Designing an antibody against YqaH

YqaH is a small protein from Bacillota, and the sequence used here may be one domain of it. The binder is an antibody Fv with a heavy chain (HC) and a light chain (LC).

Target sequence: MNTNHFLKADVPIAKRKIESAEELSIMLSEALRDGDYEEAISLAGSIKVLTEDISRLANKGRLYETALKMQQQGINLTVVSRCIG

Starting design: VH: EVQLQESGPSLVKPSQTLSLTCSVTGDFDTSSSWSWIRKFPGNKLEYMGYIDYDGDTDYHPSLKSRISITRDTSKNQYYLQLNSVTTEDTATYYCASYRGKVWGAGTTVTVSS VL: DIVLTQSPATLSVTPGDSVSLSCRASQSITRFLHWYQQKSHESPRLLIKYAFMLVSGIPSRFSGSGSGTDFTLSINSVETEDFGMYFCQQGLSDILTFGGGTKLEIK

The predicted pose of the binder on its target:
């Protein structure tokens, strides 16, 4: 599992959410094979919620990484710090 | 088949550090993650935190300033330390697999003068 | 924190009855609800994942339903070994939380 783009404090939370999304994805595939499309829709919704959370955590870490590189190059970080929050 | 067993003191004085060990035996996945949960008098459960297969930890925010979860993978042992205990830390302490399928028997710890 | 409220606190039944246990979340947790059983002098046992996925080895008389904020654990024809505590647990938020439990006891 690639976790290099998360903040260190977020890594265990992100791993838990990714593993849950993987488990739900297996359940989704099984529901589709069984023709249970209402179940499949419900599972897709839950996967979407987890994926949005994971994406938010990843974007937070990538912005921080970019801000560190800009600081090392002497670039003003005032604008970037508002994005990292 | 996986077995978990908690060990440590049954009585700890206020302000001391509570130290517990979870011993893992049997046929288990080396990529497993392990958690600590406690049950208060009155049957309230609290998830305390866990340690994953890479050694990364996640703690309940209310405990974050005084909890430490560590491991010795060569012994398959996982450790809980809880600093500065009070009588409110009196509980039965469990270790469990991350997904909650396997639990230890639990160890009751009383914090009392 | 997401608060889980279980009701009733105690449910007294005769073996053979069918029962439902309620868990209500303070905000939507979609399907991220798990059910545990704890019998006297035993450790908790995971029954159901993700609201209604029955864990391997759990009897089919157990089932789960619900999504969002309202969840139900159902036991069809309670057996004597089913008496004990039942807890719900949410897995969505960064802080994992348990409900206060329902005690299933013999009438």
């Amino acid at each position: 599992m690639n976790t290099n783009h998360f903040l260190k404090a977020d890594v265990p939370i992100a791993k838990r959410k990714i593993e849950s999304a993987e488990e739900l994805s297996i359940m989704l595939s099984e529901a589709l094979r069984d023709g249970d499309y209402e179940e499949a829709i419900s599972l897709a919704g839950s996967i979407k919620v987890l994926t949005e959370d994971i994406s938010r955590l990843a974007n937070k870490g990538r912005l921080y990484e970019t801000a560190l590189k800009m600081q090392q190059q002497g670039i003003n970080l005032t604008v970037v710090s508002r994005c990292i929050g | 088949e996986v077995q978990l067993q908690e060990s440590g003191p049954s009585l700890v004085k206020p302000s001391q550090t509570l130290s517990l060990t979870c011993s893992v035996t049997g046929d288990f996945d080396t990529s497993s993650s392990w958690s600590w949960i406690r049950k208060f008098p009155g049957n309230k459960l609290e998830y305390m935190g866990y340690i994953d297969y890479d050694g990364d930890t996640d703690y309940h925010p209310s405990l974050k300033s005084r909890i430490s979860i560590t491991r010795d993978t060569s012994k398959n042992q996982y450790y809980l330390q809880l600093n500065s205990v009070t009588t409110e830390d009196t509980a039965t302490y469990y270790c469990a697999s991350y997904r909650g399928k396997v639990w230890g028997a639990g160890t009751t710890v009383t914090v009392s003068s | 924190d997401i608060v889980l409220t279980q009701s009733p606190a105690t449910l007294s039944v005769t073996p053979g009855d069918s029962v439902s246990l309620s868990c209500r979340a303070s905000q939507s947790i979609t399907r991220f609800l798990h059910w545990y059983q704890q019998k006297s002098h035993e450790s908790p046992r995971l029954l159901i994942k993700y609201a209604f996925m029955l864990v391997s080895g759990i009897p089919s008389r157990f089932s789960g339903s619900g999504s969002g904020t309202d969840f139900t654990l159902s036991i069809n024809s309670v057996e004597t070994e089913d008496f004990g505590m039942y807890f719900c647990q949410q897995g969505l938020s960064d802080i994992l939380t348990f409900g206060g439990g329902t005690k299933l006891e013999i009438k």

The site is helical, drawing on residues from Val11 to Met27 and from Glu39 to Asp53, and mixes charged side chains with hydrophobic ones. Every structure and outcome here is computed, and none rests on a binding measurement.

Antibody residues are tagged HC or LC and numbered sequentially along each chain; untagged residues belong to the target. Each round modifies the baseline, meaning the best design so far, and is compared with it.

1. What does LC Leu96→Ile do in CDR-L3? It is predicted to be beneficial and joins the baseline. Both side chains rest against Arg16, so the local contact does not explain the gain. Branching closer to the backbone may adjust the overall fit: HC Arg99 gains a hydrogen bond to the Glu19 backbone, and LC Arg31 now lies against Ser46.

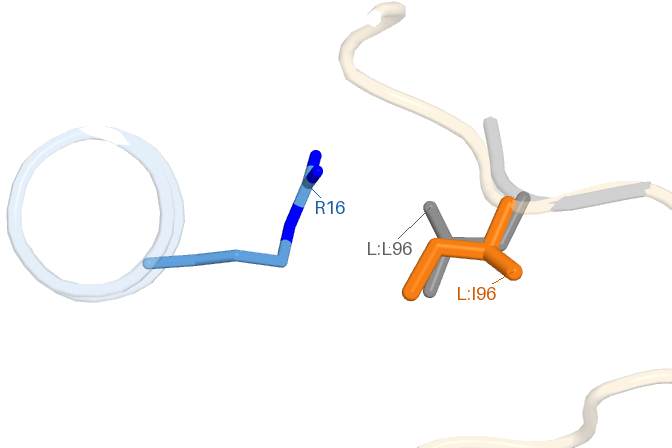
LC Leu96→Ile beside Arg16, with the old side chain gray, the new one orange and target residues blue. Only one of the repeated predictions is pictured each time, with dashes for its possible hydrogen bonds; only those that persist from model to model count as bonds in the text.

2. How does LC Asp94→Phe fare in the same loop? It scores below the baseline. The aspartate touches Ile13 and forms a salt bridge with Lys17, although it also sits near the like-charged Asp53. Phenylalanine keeps only a backbone hydrogen bond to Arg16, and LC Ile96 loses its contact with that arginine. Relief from repulsion apparently does not make up for these losses.

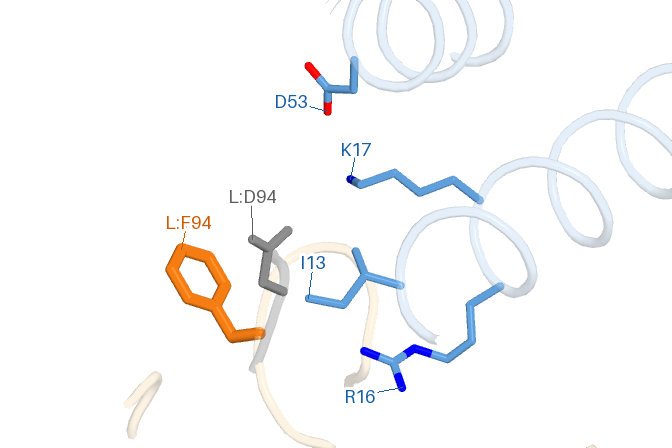
LC Asp94→Phe with Ile13, Arg16, Lys17 and Asp53.

3. What happens with LC Thr30→Glu and LC Arg31→Met in CDR-L1? The variant is predicted to bind more weakly and is dropped. The arginine pairs with Glu39, hydrogen-bonds to Ser42 and lies along Leu43 and Ser46; methionine retains only Ser46. The glutamate merely grazes Val49, where threonine rested, and CDR-L3 loses two links to Lys17. The cost cannot be assigned to either substitution alone.

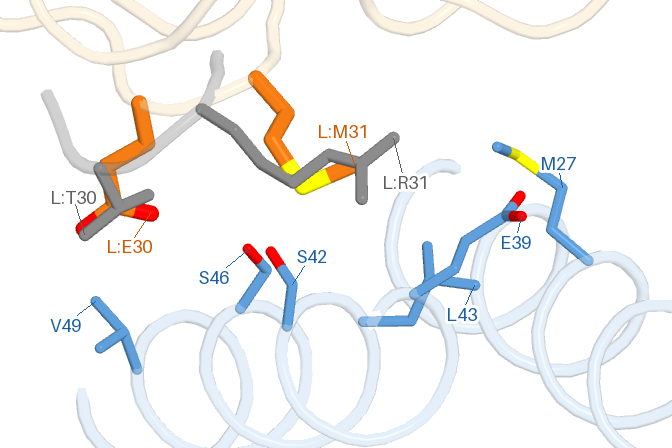
LC Thr30→Glu and LC Arg31→Met with Met27, Glu39, Ser42, Leu43, Ser46 and Val49.

4. And LC Arg31→Pro on its own? This is predicted to be deleterious, so arginine stays. The variant cannot be placed reliably on the target, leaving its contacts unknown. Proline has neither the charge nor the reach to engage Glu39 and Ser42, and it may also distort the loop.

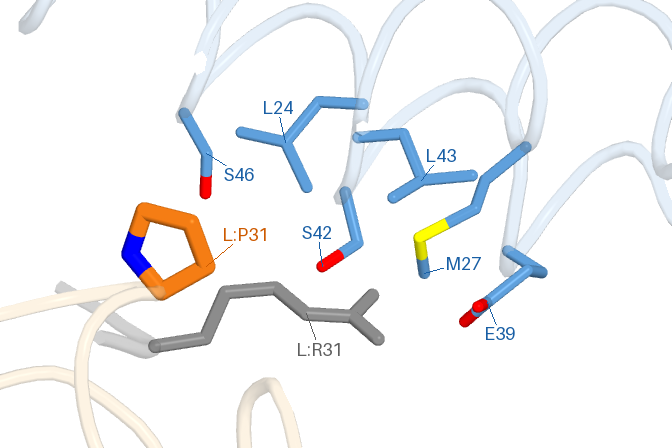
LC Arg31→Pro, laid onto the earlier design's pose, with Leu24, Met27, Glu39, Ser42, Leu43 and Ser46.

5. What is the effect of HC Tyr98→Ala in CDR-H3? The design scores above the baseline and replaces it. Tyrosine leans on Arg16, whereas alanine makes no lasting contact with the target. HC Tyr50 now meets Arg16 instead, which suggests that removing one ring lets the arginine settle against another.

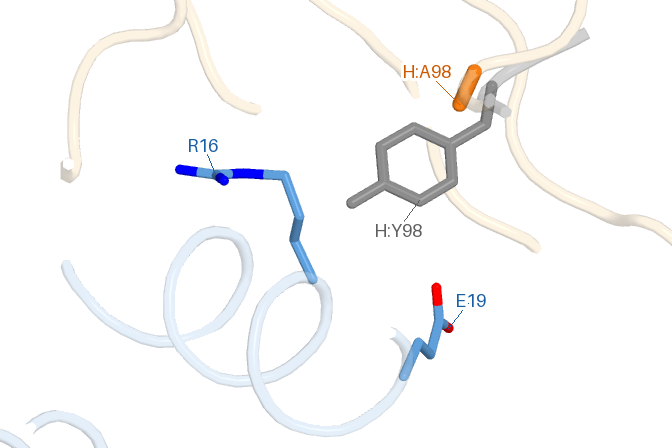
HC Tyr98→Ala with Arg16 and Glu19.

6. How do HC Asp54→Pro and LC Ser93→Glu work together? The pair is predicted to weaken binding and is not kept. Proline gives up the aspartate's salt bridge with Lys15 in CDR-H2. In CDR-L3, the backbone hydrogen bond to Arg16 disappears and the new glutamate approaches Asp53, acid against acid. HC Tyr50 also loses its links to Pro12 and Arg16. Either substitution could be responsible.

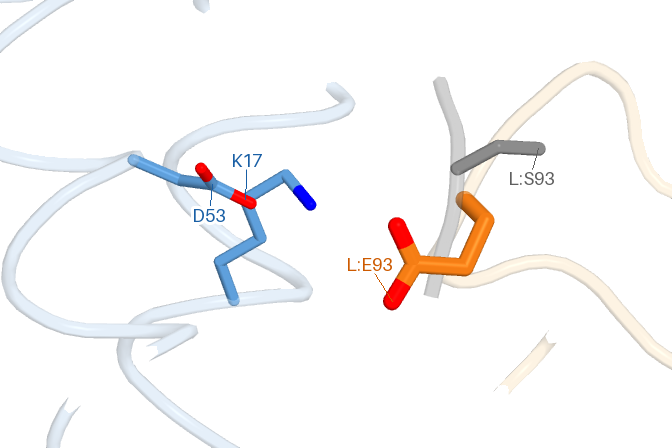
LC Ser93→Glu with Lys17 and Asp53.

7. What follows from LC Phe52→Thr with LC Leu92→Phe? Predicted binding is tighter, and both are carried forward. In CDR-L2, a ring that only brushes Glu39 gives way to a hydroxyl that hydrogen-bonds to it, a better chemical match for a carboxylate. LC Phe92 preserves the leucine's contact with Val49 and its backbone hydrogen bond to Lys17. LC Tyr50 also gains a hydrogen bond to Ser20. The two substitutions are not tested separately.

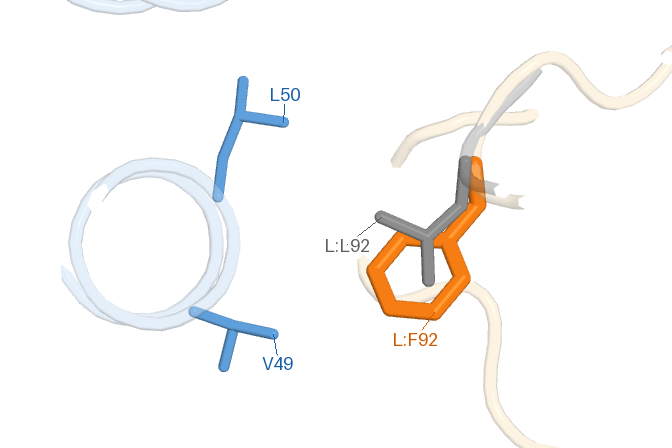
LC Leu92→Phe with Val49 and Leu50.

8. What about HC Asp58→Tyr and LC Phe32→Tyr? Together they score above the baseline and become part of it. LC Tyr32 keeps the ring against Leu50 and adds a hydrogen bond to Ser20. HC Tyr58 touches Pro12, as the aspartate does, but no longer Ile13. Elsewhere, HC Tyr50 hydrogen-bonds to Arg16 and LC Phe92 reaches Leu50. Any of these additions may contribute.

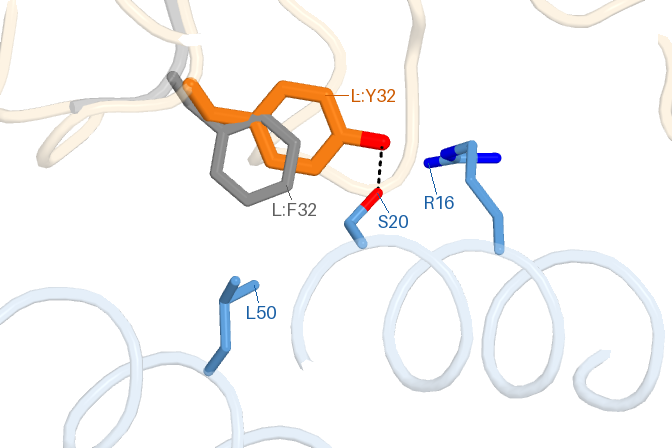
LC Phe32→Tyr with Arg16, Ser20 and Leu50.

9. Where does HC Gly55→Asp with LC Arg31→Met lead? The result scores below the baseline and is set aside. Neither residue at HC position 55 engages the target consistently. Methionine lies along Ser42, Leu43 and Ser46 and keeps the backbone hydrogen bond to Ser46, but loses arginine's polar bonds to Glu39 and Ser42. That is a plausible cost, though replacing glycine could also strain CDR-H2.

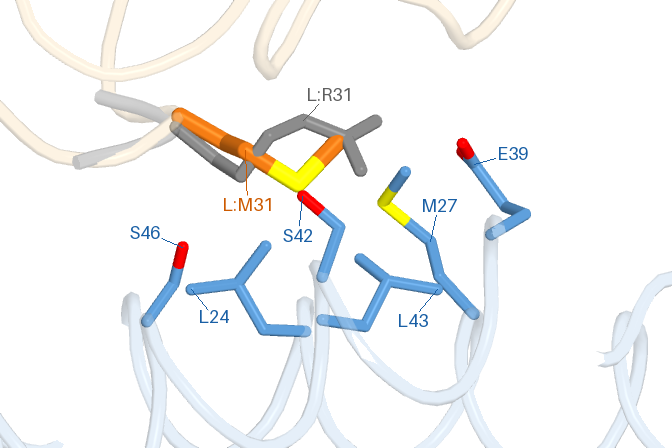
LC Arg31→Met with Leu24, Met27, Glu39, Ser42, Leu43 and Ser46.

10. How does LC Arg31→Ile compare? It is predicted to bind far more weakly, and the baseline stands. Isoleucine touches Leu24 and Ser46 but loses Glu39, Ser42 and Leu43, along with the backbone hydrogen bond to Ser46. Across the interface, HC Tyr50, HC Asp56 and HC Tyr58 all stop resting on Pro12. A short, branched side chain here seems to disturb how the whole antibody sits.

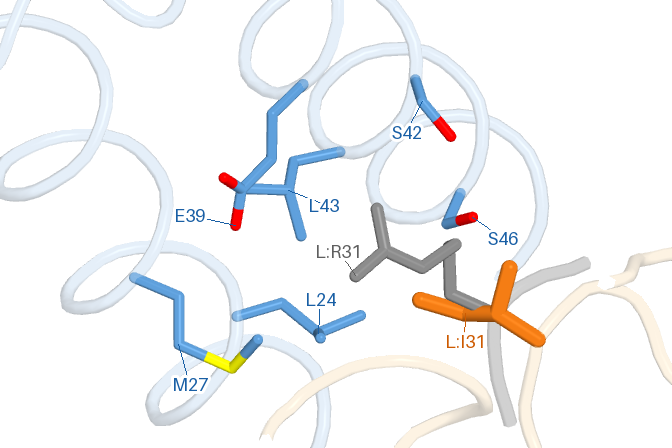
LC Arg31→Ile with Leu24, Met27, Glu39, Ser42, Leu43 and Ser46.

11. What comes of HC Thr57→Gly and LC Tyr50→Trp? The combination is predicted to be deleterious and is discarded. Tryptophan covers the same Ser20, Glu23, Leu24 and Met27 surface and still hydrogen-bonds to Glu23, but not to Ser20. HC position 57 hardly reaches Pro12 in either form, yet its neighbours lose their packing there. A bulkier ring or a looser CDR-H2 could account for the decline.

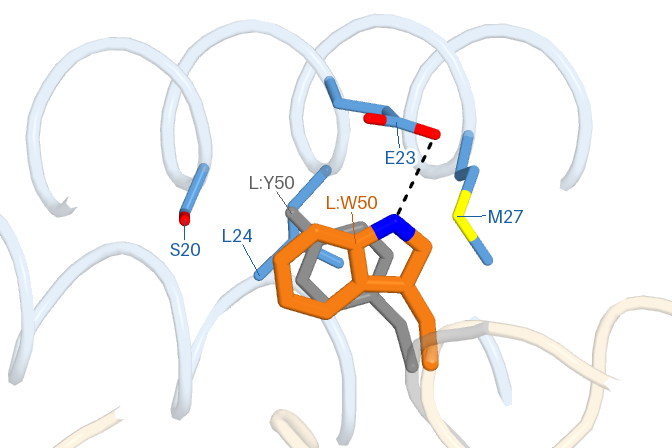
LC Tyr50→Trp with Ser20, Glu23, Leu24 and Met27.

12. What does HC Tyr50→Trp do in CDR-H2? It is predicted to be neutral, so tyrosine remains. Tryptophan still sits against Pro12 and Arg16 but hydrogen-bonds to neither. HC Tyr58 gains Ile13, while LC Asp94 loses its salt bridge with Lys17 and LC Phe92 leaves Leu50. Aromatic packing may matter more at this position than the hydroxyl does.

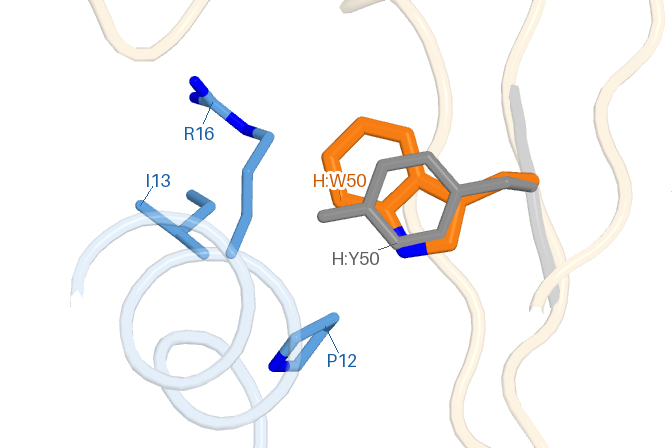
HC Tyr50→Trp with Pro12, Ile13 and Arg16.

13. How does LC Thr30→Glu fare alongside LC Tyr32→Val? This design is predicted to bind more tightly and becomes the baseline. Glutamate keeps threonine's contacts with Ser46 and Val49 and adds a hydrogen bond to Ser46. Valine gives up Ser20 but stays against Leu50. LC Arg31 gains Leu24, while HC Tyr50 and HC Asp56 let go of Pro12. The smaller residue may let CDR-L1 sit closer, although credit belongs to the pair. The same glutamate appears in round 3, so its value may depend on its neighbours.

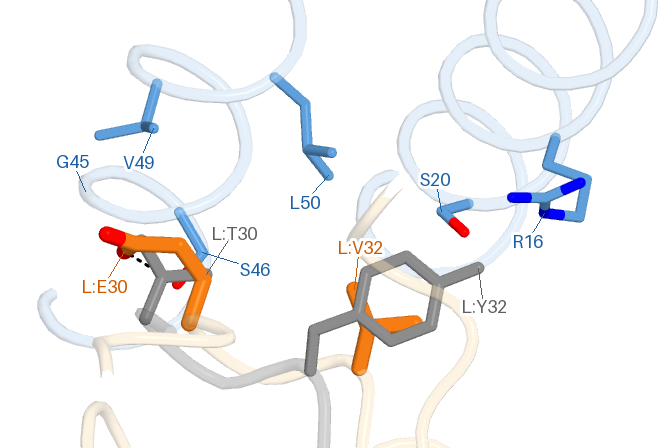
LC Thr30→Glu and LC Tyr32→Val with Arg16, Ser20, Gly45, Ser46, Val49 and Leu50.

14. What difference does HC Tyr58→Pro make? It scores about level with the baseline and is not adopted. The tyrosine now only skims Pro12 and Arg16, while proline rests against Pro12. This position appears to contribute little in the current pose.

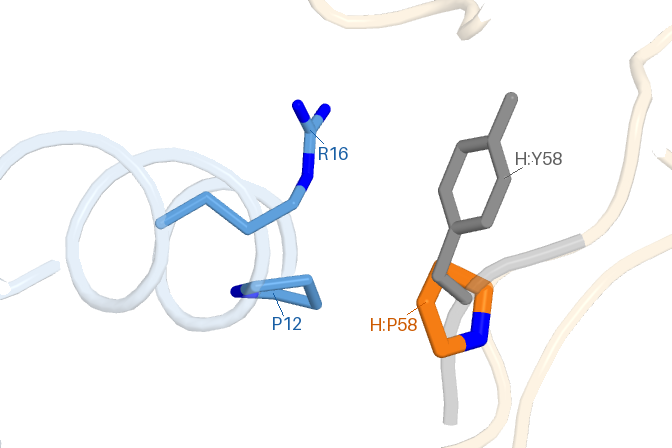
HC Tyr58→Pro with Pro12 and Arg16.

15. What happens when LC Arg31→Met accompanies LC Met53→Lys? The effect is predicted to be neutral, leaving the baseline unchanged. LC Met31 lies along Ser42, Leu43 and Ser46 but lacks arginine's polar bonds and its Leu24 contact. LC Lys53 keeps the contact with Met27 and adds a salt bridge to the target's Glu30, while framework residue LC Lys49 pairs with Glu23. The new charge pairs may offset the one lost with Glu39.

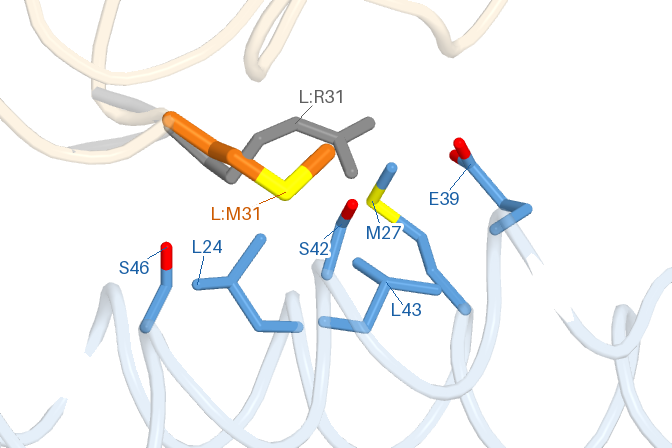
LC Arg31→Met with Leu24, Met27, Glu39, Ser42, Leu43 and Ser46.

The best design is the one from round 13, which scores far above the start and has a confidently predicted interface. Relative to the start, it carries HC Asp58→Tyr, HC Tyr98→Ala, LC Thr30→Glu, LC Phe32→Val, LC Phe52→Thr, LC Leu92→Phe and LC Leu96→Ile.

Final design: VH: EVQLQESGPSLVKPSQTLSLTCSVTGDFDTSSSWSWIRKFPGNKLEYMGYIDYDGDTYYHPSLKSRISITRDTSKNQYYLQLNSVTTEDTATYYCASARGKVWGAGTTVTVSS VL: DIVLTQSPATLSVTPGDSVSLSCRASQSIERVLHWYQQKSHESPRLLIKYATMLVSGIPSRFSGSGSGTDFTLSINSVETEDFGMYFCQQGFSDIITFGGGTKLEIK

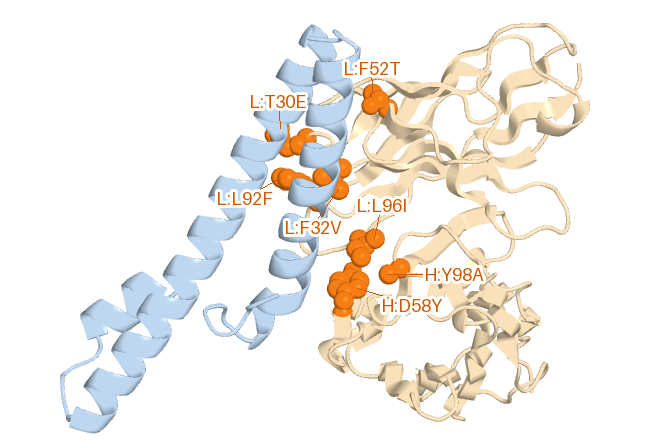
The whole final complex, with the target pale blue, the binder pale orange and side chains that differ from the start as orange spheres.

What does YqaH want from a binder? The predictions favor a long, positively charged side chain at LC position 31, where arginine runs along Leu43 and Ser46 and bonds to Glu39 and Ser42. Around it, they favor hydrogen-bonding partners for Ser46 and Glu39, supplied by LC Glu30 and LC Thr52. LC Val32 and LC Phe92 give Leu50 hydrophobic cover, and LC Tyr50 spans Ser20, Glu23, Leu24 and Met27.

At the basic end of the site, the favored design surrounds Lys15 with HC Asp52, HC Asp54 and HC Asp56. Arg16 is flanked by an aromatic ring at HC position 50 and by LC Ile96, with a small residue preferred at HC position 98. The CDR-L3 backbone hydrogen-bonds to Arg16 and Lys17.

The predictions argue against isoleucine or proline at LC position 31 and phenylalanine in place of LC Asp94. Less firmly, because the evidence comes from paired substitutions, they discourage methionine at LC position 31 without a compensating charge pair, tryptophan at LC position 50, removing an acid from Lys15 and adding another near Asp53.